User: The target is the exodeoxyribonuclease V alpha subunit from Pseudomonadota, possibly a single domain: MKTSSNLPHNTDHPQEKLQGSVERVTFHSESSGFCVLRVKVKGQRELITVIGSAASATAGEYIDCLGFWVNDRQHGQQFKTVSIKIVPPTTAKAV

The starting binder is a nanobody: QVQLQESGGGLVQPGGSLRLSCAASGTLVRDTALGWYRQAPGKERELVASIELGGITEYAESVEGRFTISRDNVKNTLYLQMNSLKPEDTAMYYCRDFISDSWGQGTQVTVSS

Structure prediction before any mutation:
């Protein structure tokens, strides 16, 4: 019996969390929320491409995401999101 | 790797029309988010039209109602239909794949009487 998930390969791409600061907004649709972000993530040397939907997207914001890592040998790491939440400024690594 | 090649630019009189093409390889146009940008001499490159993964389109205010972005999944090609062209539309036009952050080399559009 299949789950009612909208994503194929759920067992091959366990849902994961990603948190980081938006370094650059490559694209954001205000009407649909669709966005492509470059995100600085603790423990990652390079910016991570994050693809998802958010009501607003601004460089410098922190985001908390649920989704899946996709490793494309030709295009690098991407994080395809199930959800993106804008996290209010916090003191976690603000200093 | 994603490669994009624009074509279809040229010289056209005000009020005329052109259709630009952006042939893609290394990605399917239905599987990515794409946009058209333009850059006039001495100005910054600006987004004029976009189409996102779900097919929703958006346009810069200066071109809305005159330009239409679309894609052909069979030809794997992005289009920009430009109608009612004005001299201020003169620019080098580029396509961009937002997910891979890839750009084409551009095609020149010149609107002059």
């Amino acid at each position: 019996m299949k789950t009612s998930s909208n994503l194929p390969h759920n067992t091959d791409h366990p849902q994961e969390k990603l948190q980081g600061s938006v370094e650059r907004v490559t694209f954001h649709s205000e009407s649909s929320g669709f966005c492509v972000l470059r995100v600085k993530v603790k423990g990652q040397r390079e910016l991570i491409t994050v693809i998802g939907s958010a009501a607003s997207a601004t460089a410098g914001e922190y985001i908390d995401c649920l989704g899946f890592w996709v490793n494309d040998r030709q295009h690098g790491q991407q994080f395809k999101t199930v959800s993106i939440k804008i996290v209010p400024p916090t003191t976690a690594k603000a200093v | 790797q994603v490669q994009l090649q624009e074509s279809g630019g040229g010289l056209v009189q005000p009020g005329g029309s052109l259709r630009l093409s952006c042939a893609a390889s290394g990605t399917l146009v239905r599987d990515t988010a794409l946009g058209w940008y333009r850059q006039a001499p001495g100005k910054e490159r600006e987004l004029v039209a976009s189409i996102e993964l779900g097919g929703i389109t958006e346009y810069a205010e200066s071109v809305e109602g005159r330009f239409t972005i679309s894609r052909d999944n069979v030809k794997n090609t992005l289009y920009l239909q430009m109608n009612s062209l004005k001299p201020e539309d003169t620019a080098m036009y580029y396509c961009r794949d937002f997910i891979s952050d890839s750009w084409g080399q551009g095609t020149q559009v010149t609107v002059s009487s």

Where does it sit?

Reply: It covers strands bearing target Thr26, Phe27, Phe34 and Ile51, and reaches loops around target Ser31 and Gln74. Numbering runs sequentially along each chain, not by an antibody scheme. All structures and binding outcomes here are computed predictions, not measurements.

User: Rate binder serine 50 to arginine, leucine 53 to lysine and aspartate 101 to lysine, together, as positive, negative or null for predicted affinity.

Reply: Binder Ser50 rests on target Phe27, Leu53 on target Phe34, and Asp101 forms a salt bridge with target Arg38. The prediction is strongly negative. No reliable pose emerges, but positive charges plausibly suit neither aromatic patch nor arginine. The start remains the running best.

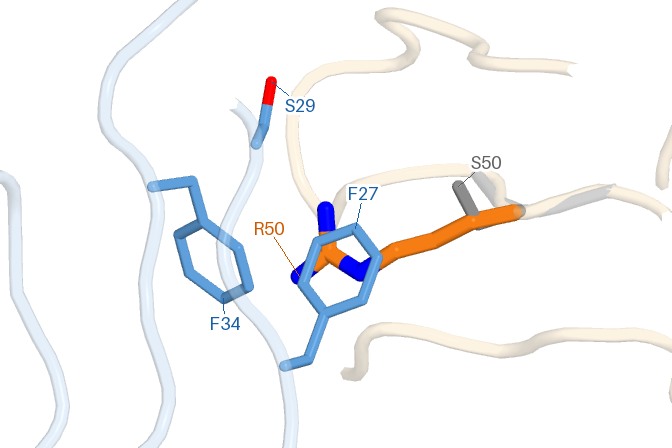
Serine 50 to arginine, overlaid on the earlier pose, with the old side chain gray, the new orange, and target Phe27, Ser29 and Phe34 blue. Each close-up shows one of several predicted models, with close polar atoms joined by dashes; only those that persist from model to model count as bonds in the text.

User: Evaluate serine 50 to isoleucine with arginine 96 to serine.

Reply: Binder Ser50 meets target Phe27, while Arg96 grazes target Thr26. Predicted affinity decreases. The mutant cannot be placed confidently, so the cause stays open.

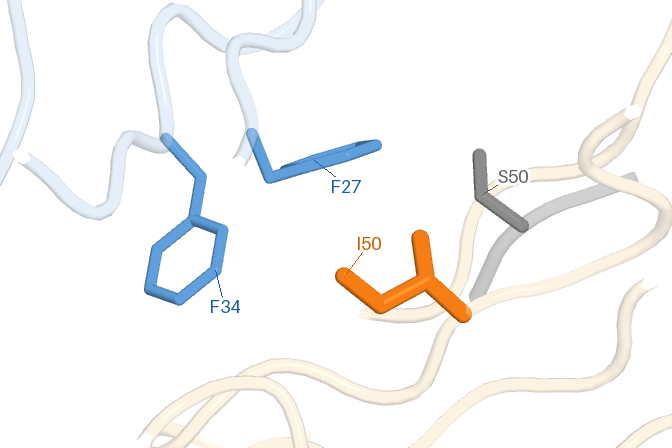
Serine 50 to isoleucine, with target Phe27 and Phe34.

User: Is a mutant with leucine 53 to isoleucine, glutamate 58 to alanine and aspartate 101 to histidine predicted to bind less or more avidly?

Reply: Binder Leu53 touches target Phe34, Glu58 hydrogen-bonds to target Ser29 and Ser31, and Asp101 pairs with target Arg38. Less avidly, by prediction. Binder Ile53 keeps its contact and His101 bonds to target Thr26 and Thr49, but Ala58 reaches nothing. Losing the glutamate's bonds and the salt bridge may outweigh the gains.

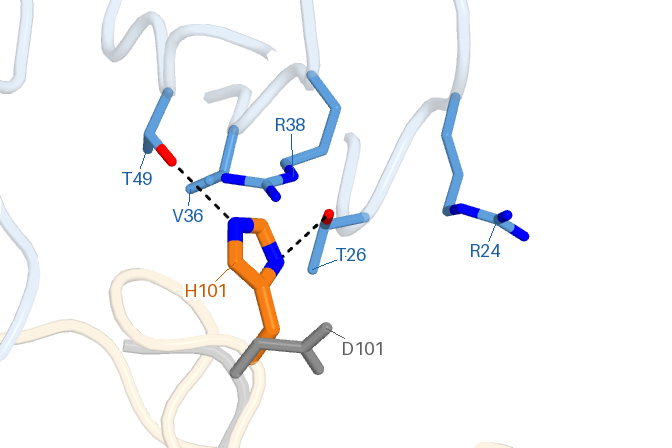
Aspartate 101 to histidine, with target Arg24, Thr26, Val36, Arg38 and Thr49.

User: Were the binder to carry aspartate 97 to glutamate, how would it fare?

Reply: Asp97, in CDR3, has no lasting target contact. The mutant is predicted to fare better and becomes the running best. Binder Glu97 hydrogen-bonds to target His75, and Arg96 gains a bond to the backbone of target Thr26. The extra methylene probably brings the carboxylate within reach of the histidine.

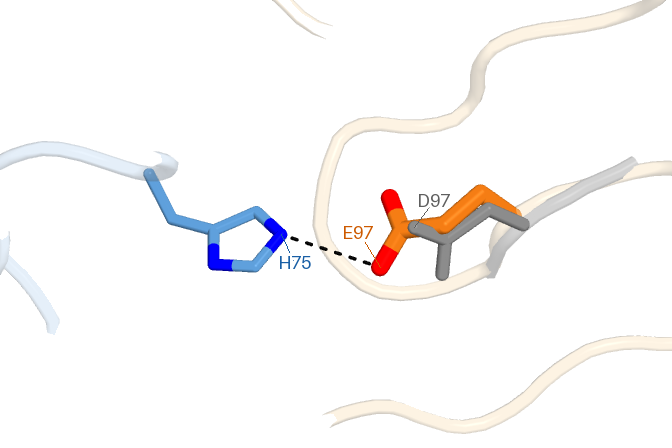
Aspartate 97 to glutamate, with target His75.

User: Imagine the running best with leucine 53 to serine and arginine 96 to asparagine. How would predicted affinity compare?

Reply: Binder Leu53 lies against target Phe34, and Arg96 bonds to target Thr26's backbone. Expected affinity is much lower. Neither replacement holds a contact, probably because both are too short, and serine offers the ring little nonpolar surface.

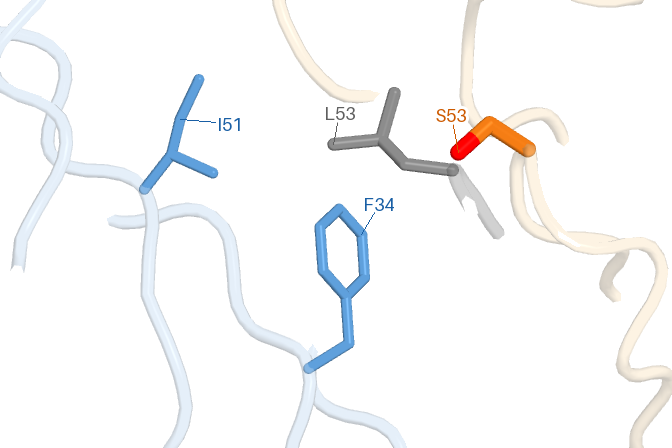
Leucine 53 to serine, with target Phe34 and Ile51.

User: Is predicted binding worse or better with glutamate 97 to valine, phenylalanine 98 to glycine and isoleucine 99 to leucine?

Reply: Binder Glu97 bonds to target His75, Phe98 meets target Phe27, and Ile99 contacts target Arg38, Ile51 and His75. Much worse, as modelled, with no dependable pose. Removing both a carboxylate and a ring may undo CDR3's grip, though the substitutions cannot be separated.

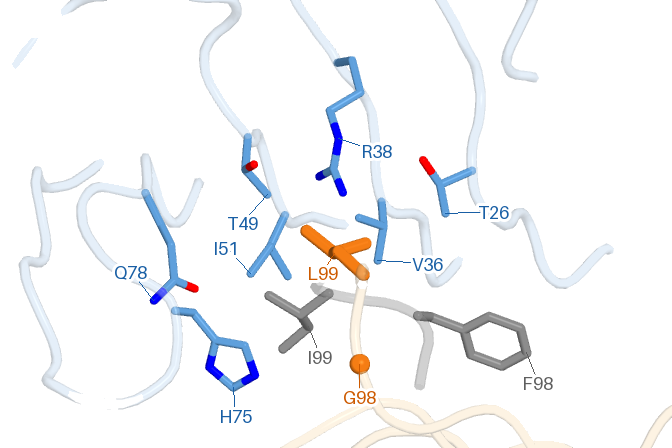
Isoleucine 99 to leucine and phenylalanine 98 to glycine, overlaid on the earlier pose, with target Thr26, Arg38, Ile51 and His75.

User: Rate threonine 27 to glutamine, glutamate 58 to aspartate and serine 100 to alanine for modelled affinity.

Reply: Binder Thr27 touches target Gln74, Glu58 bonds to target Ser29 and Ser31, and Ser100 skims target Arg38 and His75. Positive, the prediction says, and all three carry forward. Binder Gln27 now also reaches target His75, Asp58 holds both serines, and Ala100 stays peripheral. The glutamine's reach may help, but its share is not isolated.

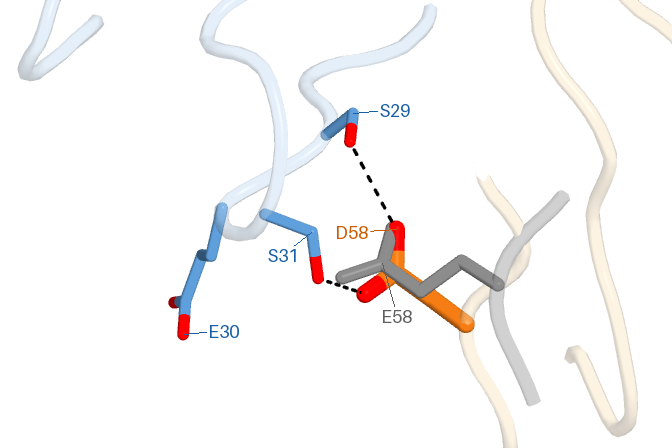
Glutamate 58 to aspartate, with target Ser29, Glu30 and Ser31.

User: Evaluate the effect of phenylalanine 98 to leucine.

Reply: Binder Phe98 covers target Thr26 and Phe27, and its backbone bonds to target Arg38. Computed affinity decreases. Binder Leu98 retains only target Phe27, suggesting that the broad ring spans this patch better than a smaller, branched side chain.

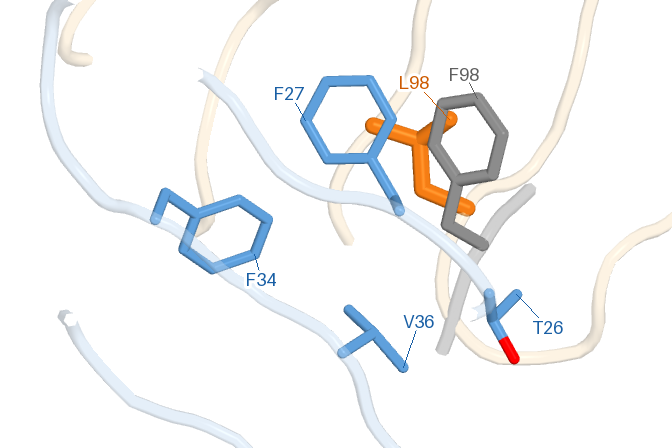
Phenylalanine 98 to leucine, with target Thr26, Phe27, Phe34 and Val36.

User: After reverting glutamine 27 to threonine and glutamate 97 to aspartate, is it expected to bind less or more avidly?

Reply: Binder Gln27 leans on target Gln74 and His75, and Glu97 both touches and bonds to that histidine. Less avidly, in the prediction. Both shorter residues hydrogen-bond to target His75 but lose their packing, and binder Asp58 releases target Ser29. A close fit may matter beyond the hydrogen bond itself.

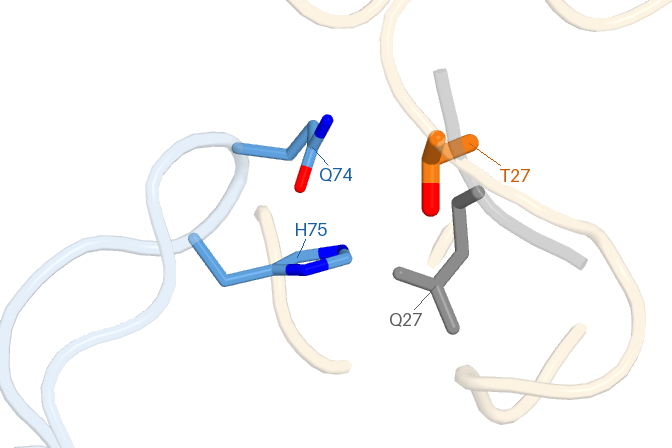
Glutamine 27 to threonine, with target Gln74 and His75.

User: Were it to carry glycine 26 to leucine and alanine 100 to leucine, how would it fare?

Reply: Binder Gly26's backbone bonds to target Gln74, while Ala100 brushes target Arg38, Gln74 and His75. It is expected to fare worse. Binder Leu100 gains packing on target His75 and a backbone bond to target Arg38, but Leu26 loses glycine's bond and neighbouring Gln27 loses its packing. The added bulk may displace CDR1.

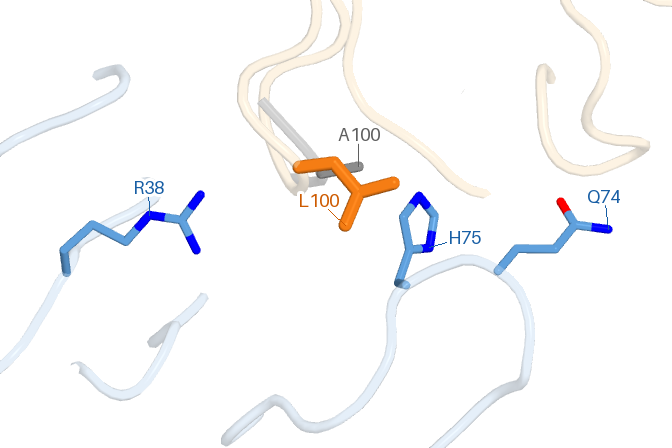
Alanine 100 to leucine, with target Arg38, Gln74 and His75.

User: Imagine isoleucine 56 to methionine with arginine 96 to glutamine. How would computed affinity compare?

Reply: Binder Ile56 sits on target Ser32, and Arg96 lies near the likewise positive target Arg24. Predicted affinity is far lower. Binder Met56 keeps its contact, Gln96 grazes target Thr26, and Asp58 loses target Ser29. Relieving repulsion should help, so the contacts explain this large drop poorly.

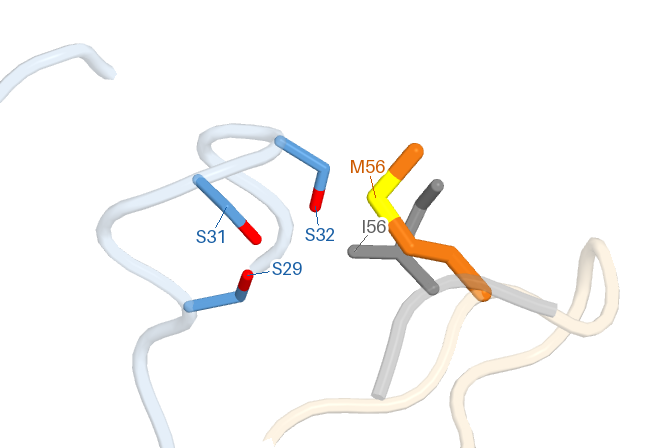
Isoleucine 56 to methionine, with target Ser29, Ser31 and Ser32.

User: Is modelled binding worse or better with leucine 53 to aspartate, glutamate 97 to aspartate and phenylalanine 98 to tyrosine?

Reply: Binder Leu53 meets target Phe34, Glu97 target His75, and Phe98 target Thr26, Phe27 and Arg38. Far worse, as computed. Binder Asp97 and Tyr98 keep most contacts, but Asp53 hardly reaches target Phe34, and Asp58 loses its bonds to both target serines. Placing a charge beside that ring is a plausible cause.

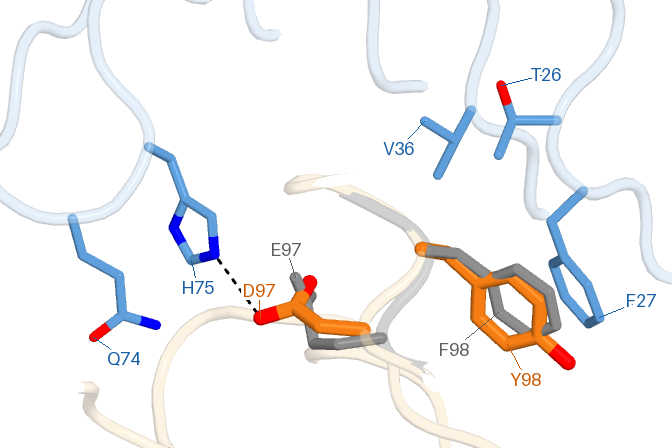
Phenylalanine 98 to tyrosine and glutamate 97 to aspartate, with target Thr26, Phe27 and His75.

User: Rate aspartate 58 to glutamate with phenylalanine 98 to leucine.

Reply: Binder Asp58 bonds to target Ser29 and Ser31, and Phe98 spans target Thr26 and Phe27. The predicted effect is negative. Binder Glu58 keeps both serines, while Leu98 again holds only target Phe27. The leucine is unfavorable alone, so it probably contributes here.

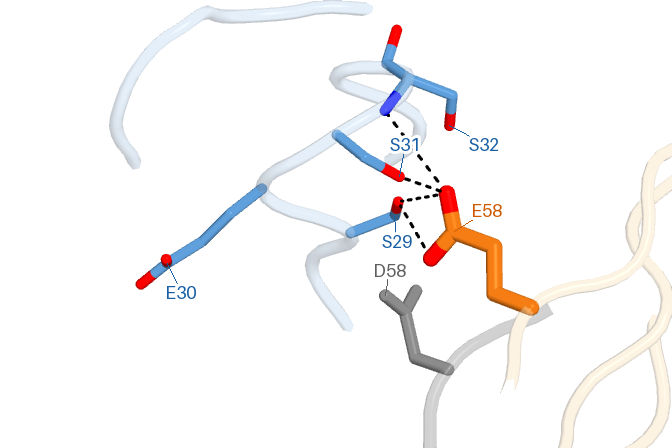
Aspartate 58 to glutamate, with target Ser29, Glu30, Ser31 and Ser32.

User: Evaluate binder aspartate 31 to asparagine with threonine 32 to serine.

Reply: Binder Asp31 has no stable contact, and Thr32 only brushes target His75. Predicted affinity increases, making this the running best. Both new residues lightly touch that histidine. Elsewhere, binder Leu47 gains target Phe27 and Ile99 gains target Gln78, though Gln27 leaves target His75. Shedding a charge and a methyl group may let the binder settle differently; the direct contacts explain little.

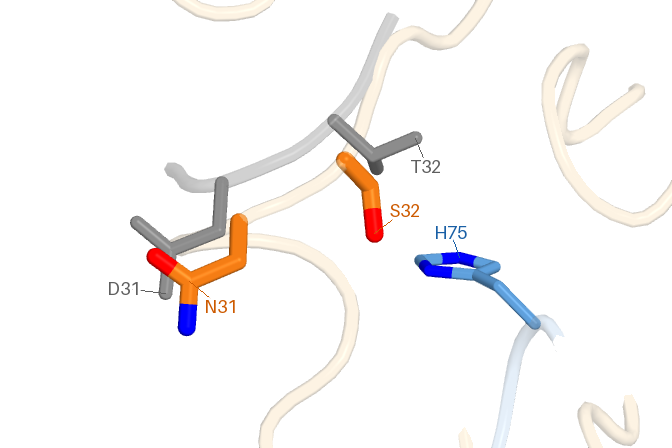
Threonine 32 to serine and aspartate 31 to asparagine, with target His75.

User: With binder asparagine 31 to aspartate, serine 32 to aspartate and threonine 57 to isoleucine, is it predicted to bind less or more avidly?

Reply: Binder Asn31 and Ser32 skim target His75, and Thr57 skims target Ser31. Much less avidly, by prediction. Binder Asp32 bonds to target Gln74, but the other two touch nothing steadily, and binder Ser50, Asp58 and Phe98 lose contacts. Adjacent carboxylates may shift the binder on the strands.

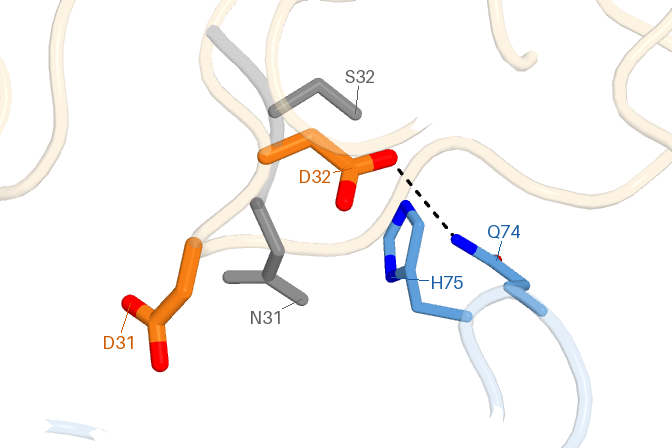
Serine 32 to aspartate and asparagine 31 to aspartate, with target Gln74 and His75.

User: Were the binder to carry glutamate 97 to arginine, how would it fare?

Reply: Binder Glu97 hydrogen-bonds to target His75. The mutant is predicted to fare far worse, and no trustworthy pose results. A long cation probably cannot fill the carboxylate's role beside the histidine.

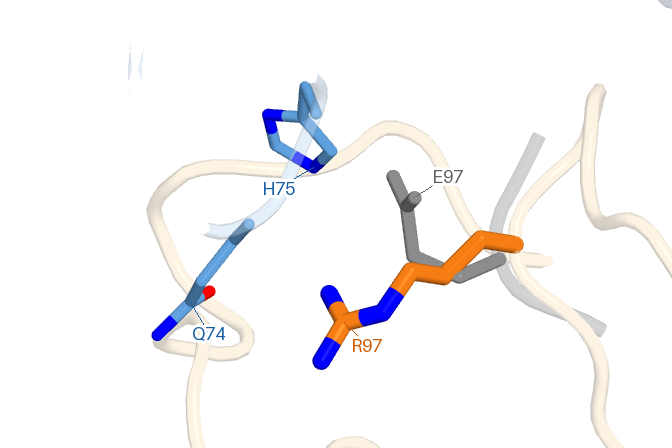
Glutamate 97 to arginine, overlaid on the earlier pose, with target Gln74 and His75.

User: Imagine glycine 26 to serine with aspartate 101 to leucine. How would expected affinity compare?

Reply: Binder Gly26 now only grazes target Gln74, and Asp101 target Thr26. Modelled affinity is much lower. Binder Ser26 makes a backbone bond to target Gln74 and Leu101 rests on target Thr26, but binder Phe98 loses that threonine, and binder Leu47 and Ile99 lose their recent gains. The new contacts may come at the expense of better ones.

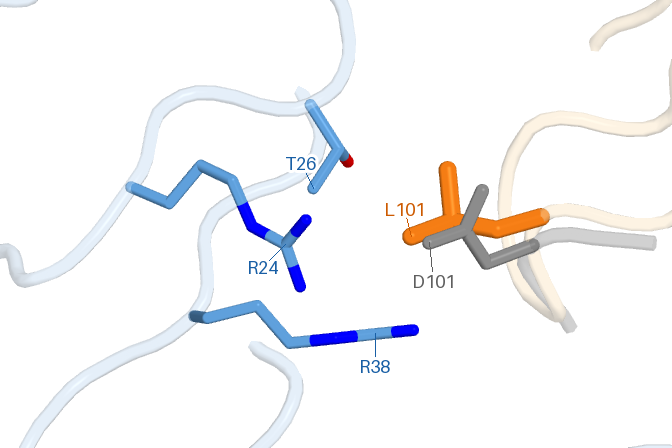
Aspartate 101 to leucine, with target Arg24, Thr26 and Arg38.

User: Which design comes out best, and what does this target want?

Reply: The best combines threonine 27 to glutamine, aspartate 31 to asparagine, threonine 32 to serine, glutamate 58 to aspartate, aspartate 97 to glutamate and serine 100 to alanine. It is predicted to bind far better than the start, with a confidently modelled interface.

Its sequence is: QVQLQESGGGLVQPGGSLRLSCAASGQLVRNSALGWYRQAPGKERELVASIELGGITDYAESVEGRFTISRDNVKNTLYLQMNSLKPEDTAMYYCREFIADSWGQGTQVTVSS

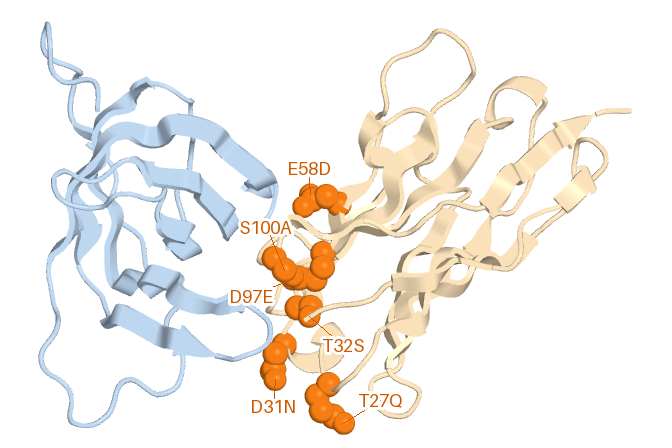
The final complex, with the target pale blue, the binder pale orange and side chains differing from the start as orange spheres.

The predictions favor nonpolar cover for the strands: binder Leu53 on target Phe34, the ring of Phe98 across target Thr26 and Phe27, and Ile99 on target Ile51. On either side they favor carboxylates, with binder Asp58 at target Ser29 and Ser31, and Glu97, the only gain isolated by a single substitution, at target His75. Neutral polar residues at binder positions 27, 31 and 32 also look favorable, though only tested in combinations.

They disfavor arginine at binder position 97 and leucine at 98. Combined substitutions also argue, less directly, against polar or charged residues at binder position 53, bulk at 50, and replacing binder Gly26, Arg96 or Asp101. A new contact is a poor bargain when it costs existing ones.